# A nanobody against a Lactiplantibacillus Phd/YefM antitoxin

A threonine on one of the target's helices lay at the heart of the starting site, where two nanobody loops met it. The target was a Phd/YefM family antitoxin from a type II toxin-antitoxin system of Lactiplantibacillus, and the binder was a 125-residue nanobody. All structures and binding outcomes here were predicted by computation, and none came from an assay.

Target sequence: MRAVPYNQFQRNLSNYMKQVNHDSDSLLVTTKQPENAIVVIGKRDYDAMQETMYLLSSEKTHAEINRGAAQFNDHSGG

Starting nanobody: QVQLQESGGGLVQAGGSLRLSCAASGRTGSINLVGWFRQAPGKEREFVAAILWLGPVTKYVDSVKGRFTISRDNSKNTVYLEMNSLKPEDTAVYYCGAVALRRVGGTLPSEYDYWGQGTQVTVSS

This is the structural model for those sequences.
């Protein structure tokens, strides 16, 4: 996971938001106090992760849920 | 863009233990889920265990629950499968796979975007 100091993130917020979404990547924002660090992911990536968590926590399989996971991710394979 | 490399396979007696490693490299920030699968000769590749890349949620196939433990070391970009109380029926080639961050995956091999080359586990009686 790439790490970016808070001050650099703050100065370039718009660009990091674009990179995170375009690249489908996660970003660690670090601070002097480690307890204040955050992880940034794009909204579509977060939604996919939430659905994966649901599948892993249930007794249903991906196929049994018959969810449009590929439909939900309009950019399937990307 | 993501490369996976398994290690830790080998020959062990029934009741023994092995620890498999799956080292990820490349764009590891783009991983959602890592899973272990296994394939015995003449059989389909089957799900063993999976762990979220960004969280603690895990899943196991029923036949390994209580015997196998999947875990992750974020500092090493590595997922482990600790296999205890091994049985001859655990004999297979073990593969690690990864699901890309934007994709949804679980227990099906077709859901995984990246694969390692596999490591042989042989359990003798």
């Amino acid at each position: 996971m790439r790490a970016v100091p808070y001050n650099q993130f703050q100065r370039n917020l718009s660009n990091y938001m674009k990179q995170v979404n375009h690249d489908s990547d996660s970003l660690l924002v670090t601070t002097k106090q480690p307890e204040n660090a955050i992880v940034v992911i794009g909204k579509r990536d977060y939604d996919a992760m939430q659905e994966t968590m649901y599948l892993l926590s249930s007794e249903k399989t991906h196929a049994e849920i018959n969810r449009g996971a590929a439909q939900f991710n309009d950019h399937s394979g990307g | 863009q993501v490369q996976l490399q398994e290690s830790g396979g080998g020959l062990v007696q029934a009741g023994g233990s092995l620890r498999l490693s799956c080292a990820a490299s490349g764009r590891t920030g783009s991983i959602n889920l890592v899973g272990w699968f296994r394939q015995a000769p003449g059989k389909e590749r089957e799900f063993v265990a999976a762990i979220l890349w960004l969280g603690p949620v895990t899943k196991y196939v029923d036949s390994v629950k209580g015997r196998f433990t999947i875990s992750r070391d974020n500092s090493k970009n590595t997922v482990y499968l600790e296999m205890n109380s091994l049985k001859p029926e655990d004999t297979a080639v073990y593969y690690c796979g990864a699901v890309a961050l934007r994709r949804v995956g679980g227990t099906l091999p077709s859901e995984y975007d990246y694969w390692g080359q596999g490591t042989q586990v042989t359990v003798s009686s």

Numbering is sequential along each chain, without antibody conventions. That threonine was target Thr52, reached by the binder's CDR1 and CDR3 loops. CDR1 also met target Asp23, Ser24 and Ser26, while CDR2 lay against target Met49, Met53 and Leu56. Each design was made by mutating the best nanobody so far, called the working design, and was compared with it.

## Contacts across the three loops

The first design was Gly29→Ser/Leu108→Ser. Gly29 in CDR1 hydrogen-bonded through its backbone to target Ser26, and Leu108 in CDR3 had no lasting contact. Predicted binding was judged about equivalent, so the working design stayed. Ser29 kept the backbone bonds and added a hydrogen bond to target Asp25, while Ser108 remained free. An exposed hydrogen bond may gain little because it replaces bonds to water.

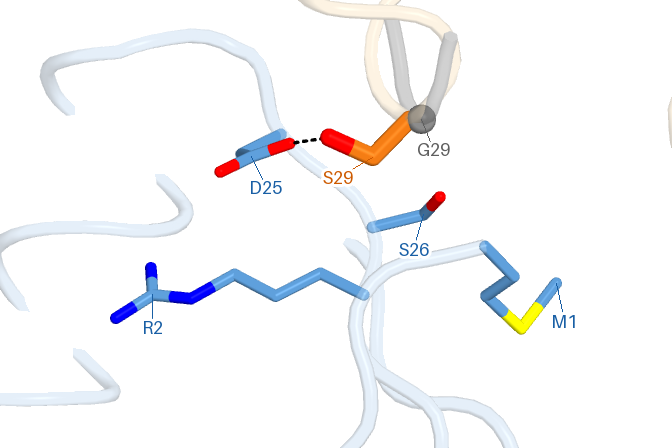
Gly29→Ser near target Met1, Arg2, Asp25 and Ser26, with the old side chain gray, the new one orange and target residues blue. Each close-up shows one of several predicted models, with close polar atoms joined by dashes; the description keeps to bonds found in a majority of the models.

Gly55→Val/Thr107→Val changed CDR2 and CDR3 residues that had no steady hold on the target. Grafting in the pair improved the predicted grip, and this became the working design. Val55 grazed target Met53, Val107 made no steady contact, and binder Leu33 and Val57 left target Leu56. Extra nonpolar surface may have helped, but these contacts explained little.

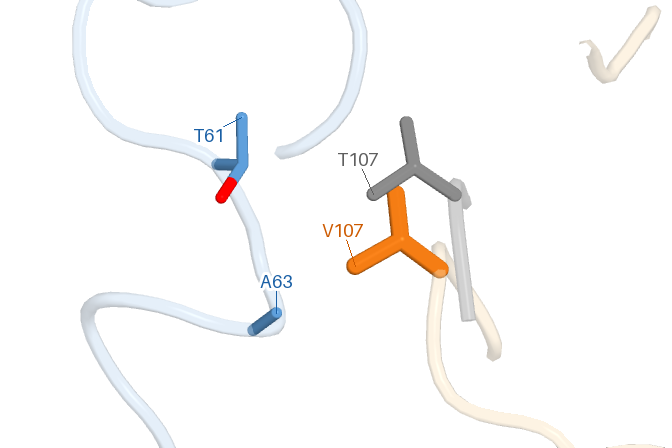
Thr107→Val with target Thr61 and Ala63.

Next came Trp53→Met/Lys59→Ile/Arg102→Lys. Trp53 was unengaged, and Lys59 rested on target Leu56. Arg102 touched target Asn21 and Ser24 and formed a salt bridge with Asp45, close to the target's like-charged Arg44. The set was predicted to benefit binding and was carried forward. The pose shifted. Met53 of the binder stayed free, Lys102 kept only Ser24, and Ile59 nestled against target Leu56, His62 and Ile65. The binder's framework reached target Ile65 and Asn66, while CDR1 released Thr52. Better hydrophobic burial and less repulsion plausibly outweighed the lost salt bridge, though no mutation was isolated.

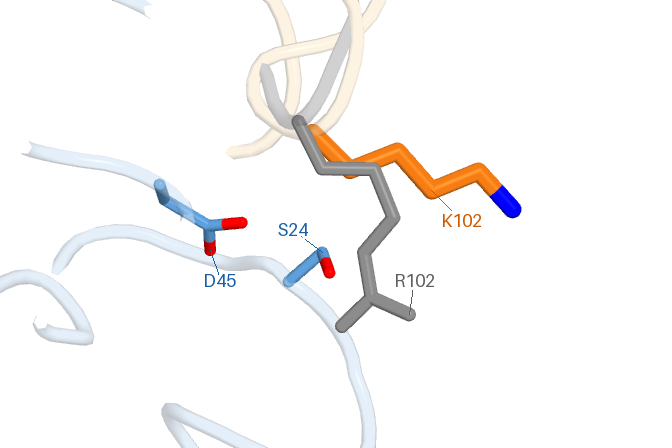
Arg102→Lys with target Ser24 and Asp45, the old binder laid onto the new pose.

## Around the target's N-terminal region and central helix

Gly29→Tyr/Val104→Asn altered the glycine bonded to target Ser26 and a CDR3 valine lying on target Ala48 and Glu51. The pair was expected to weaken the complex greatly and was dropped. Tyr29 kept the backbone bonds and reached target Met1, Arg2 and Asp25, and the framework gained target Ala69 and Phe72. Asn104 hydrogen-bonded to Glu51 but left Ala48, and binder Ser30 and Leu101 each lost a contact. A polar amide may have been a poor substitute for valine beside alanine's methyl group.

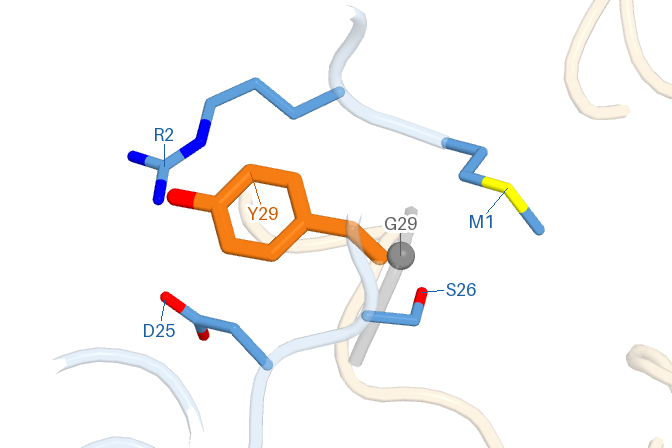
Gly29→Tyr beside target Met1, Arg2, Asp25 and Ser26.

In Ser30→Asn/Leu54→Phe/Ile59→Arg, the original serine's backbone bonded to target Asp25, the leucine touched target Ile41 and Met49, and the isoleucine met target Leu56, His62 and Ile65. The computed binding call was weaker, and the design was set aside. In a shifted pose, Asn30 bonded to target Ser24, and Phe54 added target Met1, Ser26 and Val39. Arg59 bonded to the target backbone but gave up His62 and Ile65, and the framework also left Ile65. Uncovering that hydrophobic patch was a likely cost.

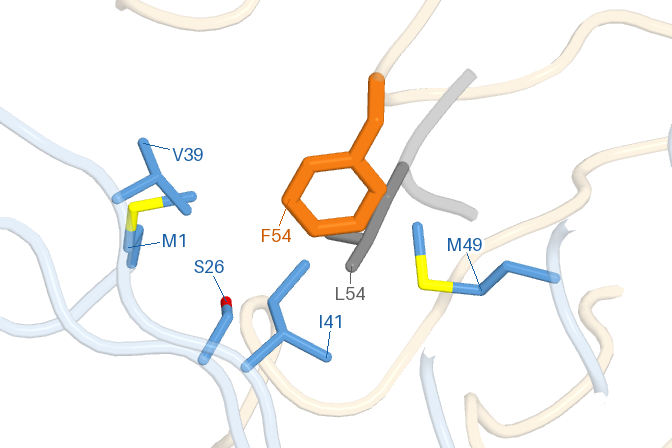
Leu54→Phe among target Met1, Ser26, Val39, Ile41 and Met49.

Gly29→Leu/Val104→Thr returned to the residues facing target Ser26 and target Ala48 and Glu51. Its modelled binding was judged far worse, and it was not kept. Leu29 preserved the backbone bonds and touched target Arg2, while Thr104 lay on Glu51 and Thr52, without Ala48. Both polar replacements for Val104 had thus lost Ala48, but both came with a bulky residue 29, so either position could have been responsible.

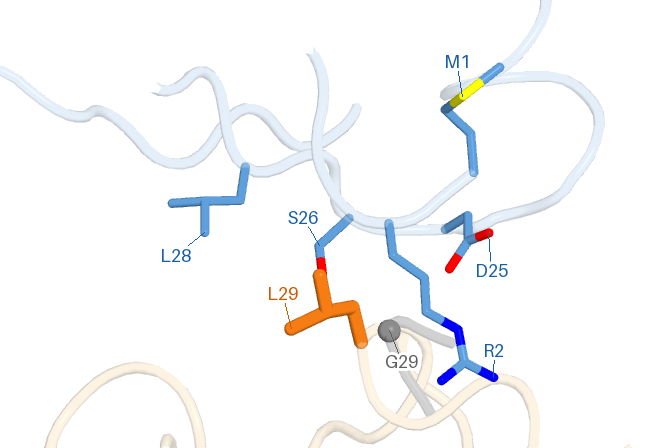
Gly29→Leu near target Met1, Arg2, Asp25, Ser26 and Leu28.

Ile31→Thr/Arg103→Lys replaced a CDR1 residue with no steady contact and a CDR3 residue that only brushed target Ala48 and Thr52. Adding the pair tightened the predicted grip, making this the working design. Thr31 and Lys103 behaved much like their predecessors. Binder Glu46 gained target Ala69 and Phe72, and Leu101 lost target Ile41. The same exchange had appeared in the much weaker Tyr29/Asn104 design, so the contacts did not explain the gain.

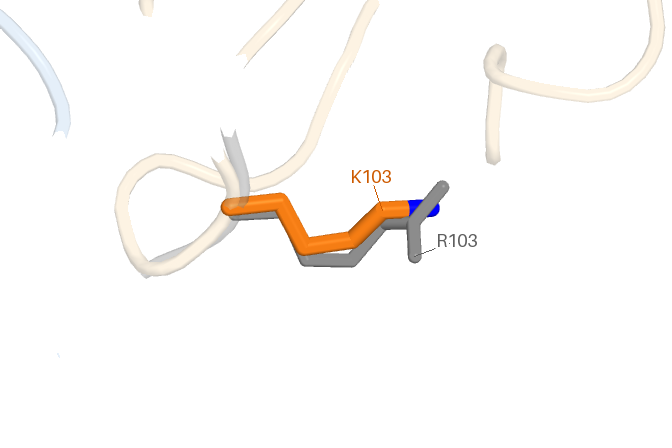
Arg103→Lys, with no target residue near enough to be drawn.

## CDR1 and its neighbours on the helical face

Arg27→Gly/Val57→Gly removed two side chains: Arg27 formed salt bridges with target Asp23 and Asp25, and Val57 leaned on target Met53. The mutations were predicted to be highly detrimental and were discarded. Neither glycine held the target, and binder residues 28 to 30 lost hydrogen bonds too, although Leu33 and Leu52 gained hydrophobic contacts. Arginine's positive charge probably anchored CDR1 at the acidic loop, and losing the valine may have added to the damage.

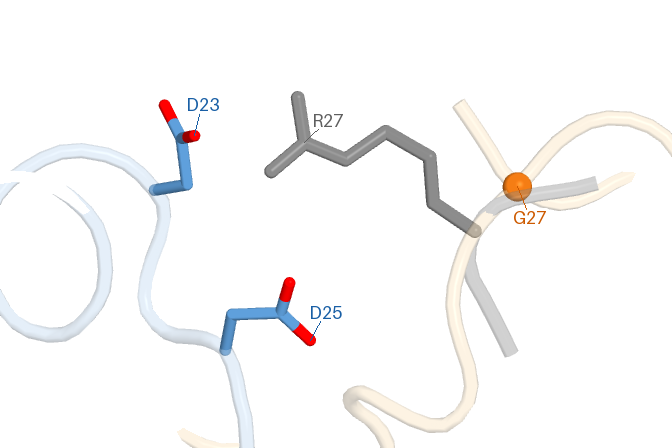
Arg27→Gly opposite target Asp23 and Asp25.

Thr28→Leu/Gly105→Arg changed a threonine bonded to the backbone of target Met1 and a glycine whose own backbone bonded to target Thr52. A much weaker complex was expected, so the working design stood. Leu28 made no steady contact, and Arg105 merely skimmed target Thr52 and Leu55. Both hydrogen bonds disappeared, as did those from binder Gly29 to target Ser26. Leucine lacks threonine's hydroxyl, and a long side chain at 105 may have hindered a close approach to the helix.

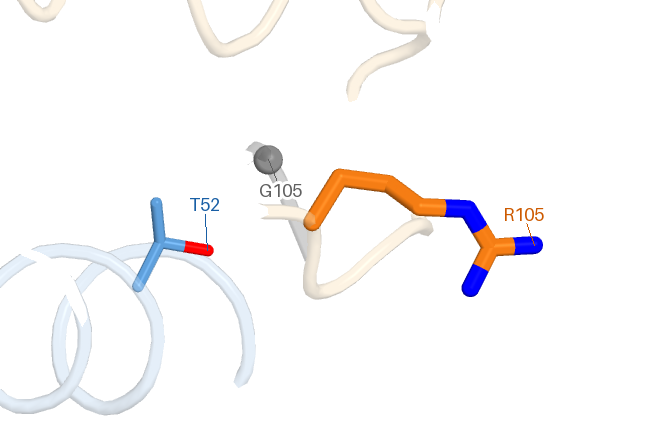
Gly105→Arg beside target Thr52.

Ser30→Phe/Leu33→Ile stayed within CDR1, where Ser30 bonded to target Asp25 and Leu33 lightly touched target Thr52 and Leu56. Predicted binding was called far weaker, and the pair was rejected. The variant could not be placed reliably, so no new contacts could be read. A large ring may have suited the polar loop poorly.

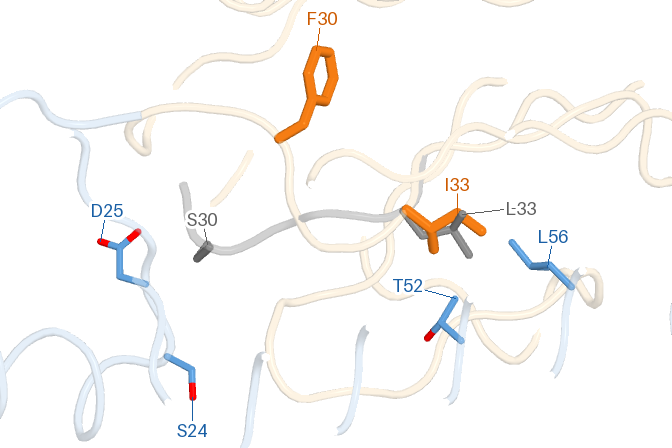
Ser30→Phe/Leu33→Ile laid onto the earlier pose, with target Ser24, Asp25, Thr52 and Leu56.

Leu33→Asn/Lys103→Arg/Val107→Met altered two residues with glancing contacts around target Thr52, plus Val107, which by then sat against target Thr61 and Ile65. Its computed binding was judged far worse, and it was not adopted. The binding geometry was too uncertain to interpret. Reversing the earlier lysine mutation, making position 33 polar or lengthening residue 107 could each have contributed.

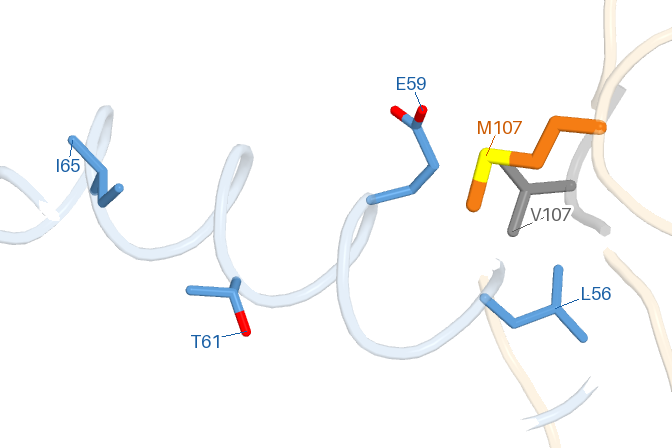
Val107→Met with target Leu56, Glu59, Thr61 and Ile65.

## CDR2 and CDR3 along the target helices

Val55→Tyr/Lys103→Gln changed a valine resting on target Met53 and the lysine at the edge of target Ala48 and Thr52. Introducing them loosened the predicted grip, and they were left out. Tyr55 and Gln103 kept the same partners, and binder Leu52 gained target Met53. The contacts offered no clear cause, although glutamine removed a positive charge near an acidic stretch of the target.

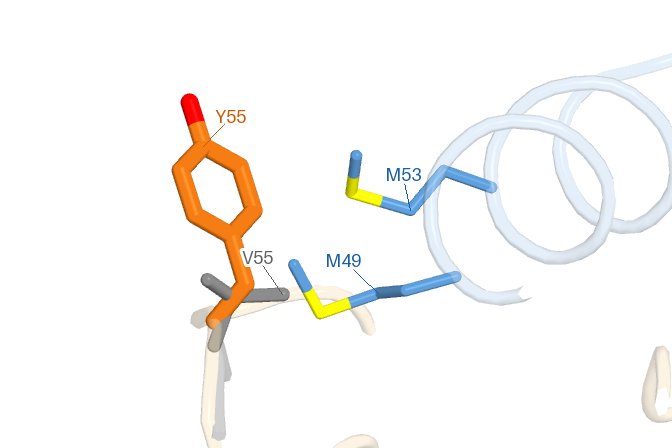
Val55→Tyr near target Met49 and Met53.

Gly29→Ser/Val107→Ser revisited the glycine at target Ser26 and the valine against target Thr61 and Ile65. The pair was predicted to harm binding severely and was dropped. No dependable pose emerged. Ser29 had been tolerated in the first design, so suspicion fell on the small, polar Ser107 facing a hydrophobic isoleucine, though the surrounding sequence had since changed.

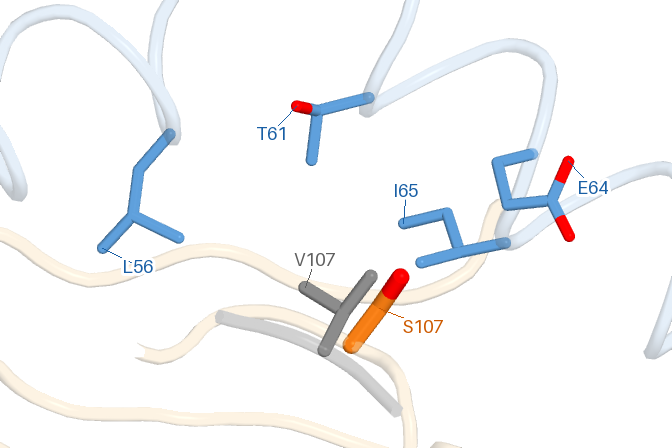
Val107→Ser laid onto the earlier pose, with target Leu56, Thr61, Glu64 and Ile65.

In Leu52→Phe/Met53→Tyr/Lys102→Arg, the binder's leucine had only grazed target Thr52 and Met53, its methionine was free, and its lysine touched target Ser24. The complex was expected to weaken sharply, and the working design was retained. Phe52 spread across target Met49, Thr52, Met53 and Leu56, and Tyr53 bonded to target Met1, which binder Thr28 released. Arg102 again approached target Arg44, now without the Asp45 salt bridge. Repulsion or aromatic crowding may have outweighed the added contacts.

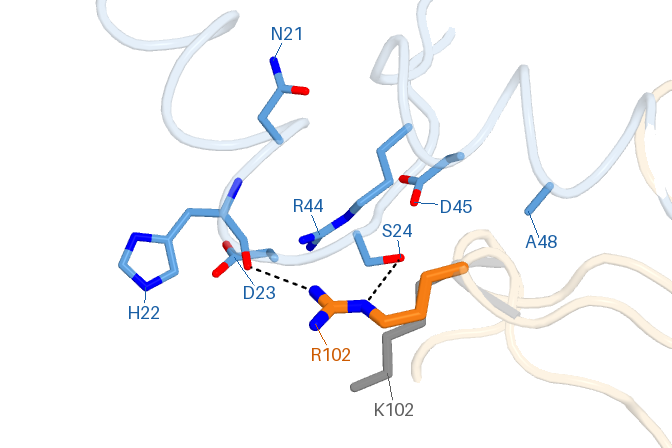
Lys102→Arg near target Asn21 to Ser24, Arg44, Asp45 and Ala48.

Thr28→Phe/Ile59→Arg replaced the threonine bonded to target Met1 and the isoleucine against target Leu56, His62 and Ile65. The predicted binding call was far weaker, and neither mutation was kept. The pose was unresolved. Both positions had been changed in earlier weaker designs, consistent with a preference for a hydroxyl at 28 and a nonpolar group at 59.

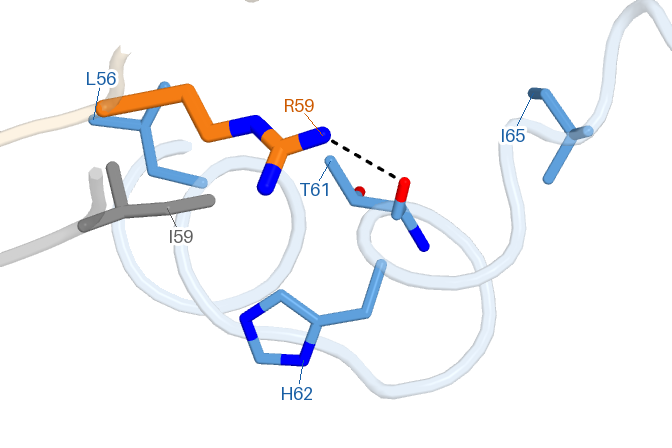
Ile59→Arg with target Leu56, Thr61, His62 and Ile65.

Leu54→Phe/Gly105→Glu changed the leucine on target Ile41 and Met49 and the glycine bonded to target Thr52. Modelled binding was judged far worse, and the design was discarded. Phe54 again widened its contacts and Glu105 kept the backbone bond, but binder Glu46 lost target Ala69 and Phe72. Designs with either charge at 105 had fared badly, suggesting a problem of size, though the phenylalanine could have shared the blame.

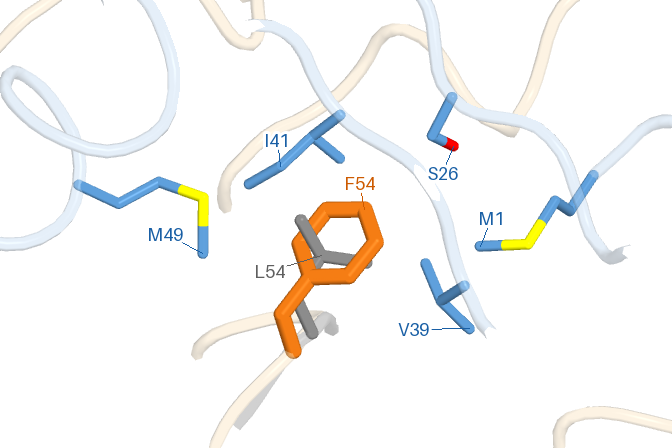
Leu54→Phe with target Met1, Ser26, Val39, Ile41 and Met49.

## The whole interface

The best design carried Ile31→Thr/Trp53→Met/Gly55→Val/Lys59→Ile/Arg102→Lys/Arg103→Lys/Thr107→Val. It was predicted to bind far better than the start, with moderate confidence in its interface.

Final nanobody: QVQLQESGGGLVQAGGSLRLSCAASGRTGSTNLVGWFRQAPGKEREFVAAILMLVPVTIYVDSVKGRFTISRDNSKNTVYLEMNSLKPEDTAVYYCGAVALKKVGGVLPSEYDYWGQGTQVTVSS

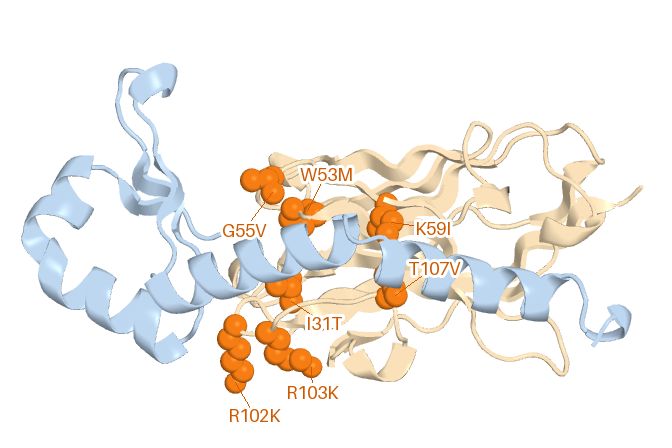
The final complex, with the target pale blue, the binder pale orange and side chains that differ from the start as orange spheres.

The predictions favored a polar anchor in CDR1: binder Arg27 against target Asp23 and Asp25, Thr28 bonded to target Met1, and small residues at 29 and 30, whose backbones met the target's loop. Elsewhere they favored compact aliphatic side chains: binder Leu54 on target Ile41 and Met49, Val55 and Val57 on target Met53, Val104 on target Ala48, and Ile59 and Val107 around target Ile65. Binder Gly105 sat close to target Thr52, and the framework covered the target's helix from Ile65 to His75. The better designs had lysine rather than arginine at binder positions 102 and 103.

Because mutations always came in groups, these preferences remain inferences. The predictions argued against removing the Arg27 charge, enlarging Gly105, putting polar groups at 59, 104 or 107, and adding aromatic bulk to CDR1 or CDR2, even where it touched more of the target.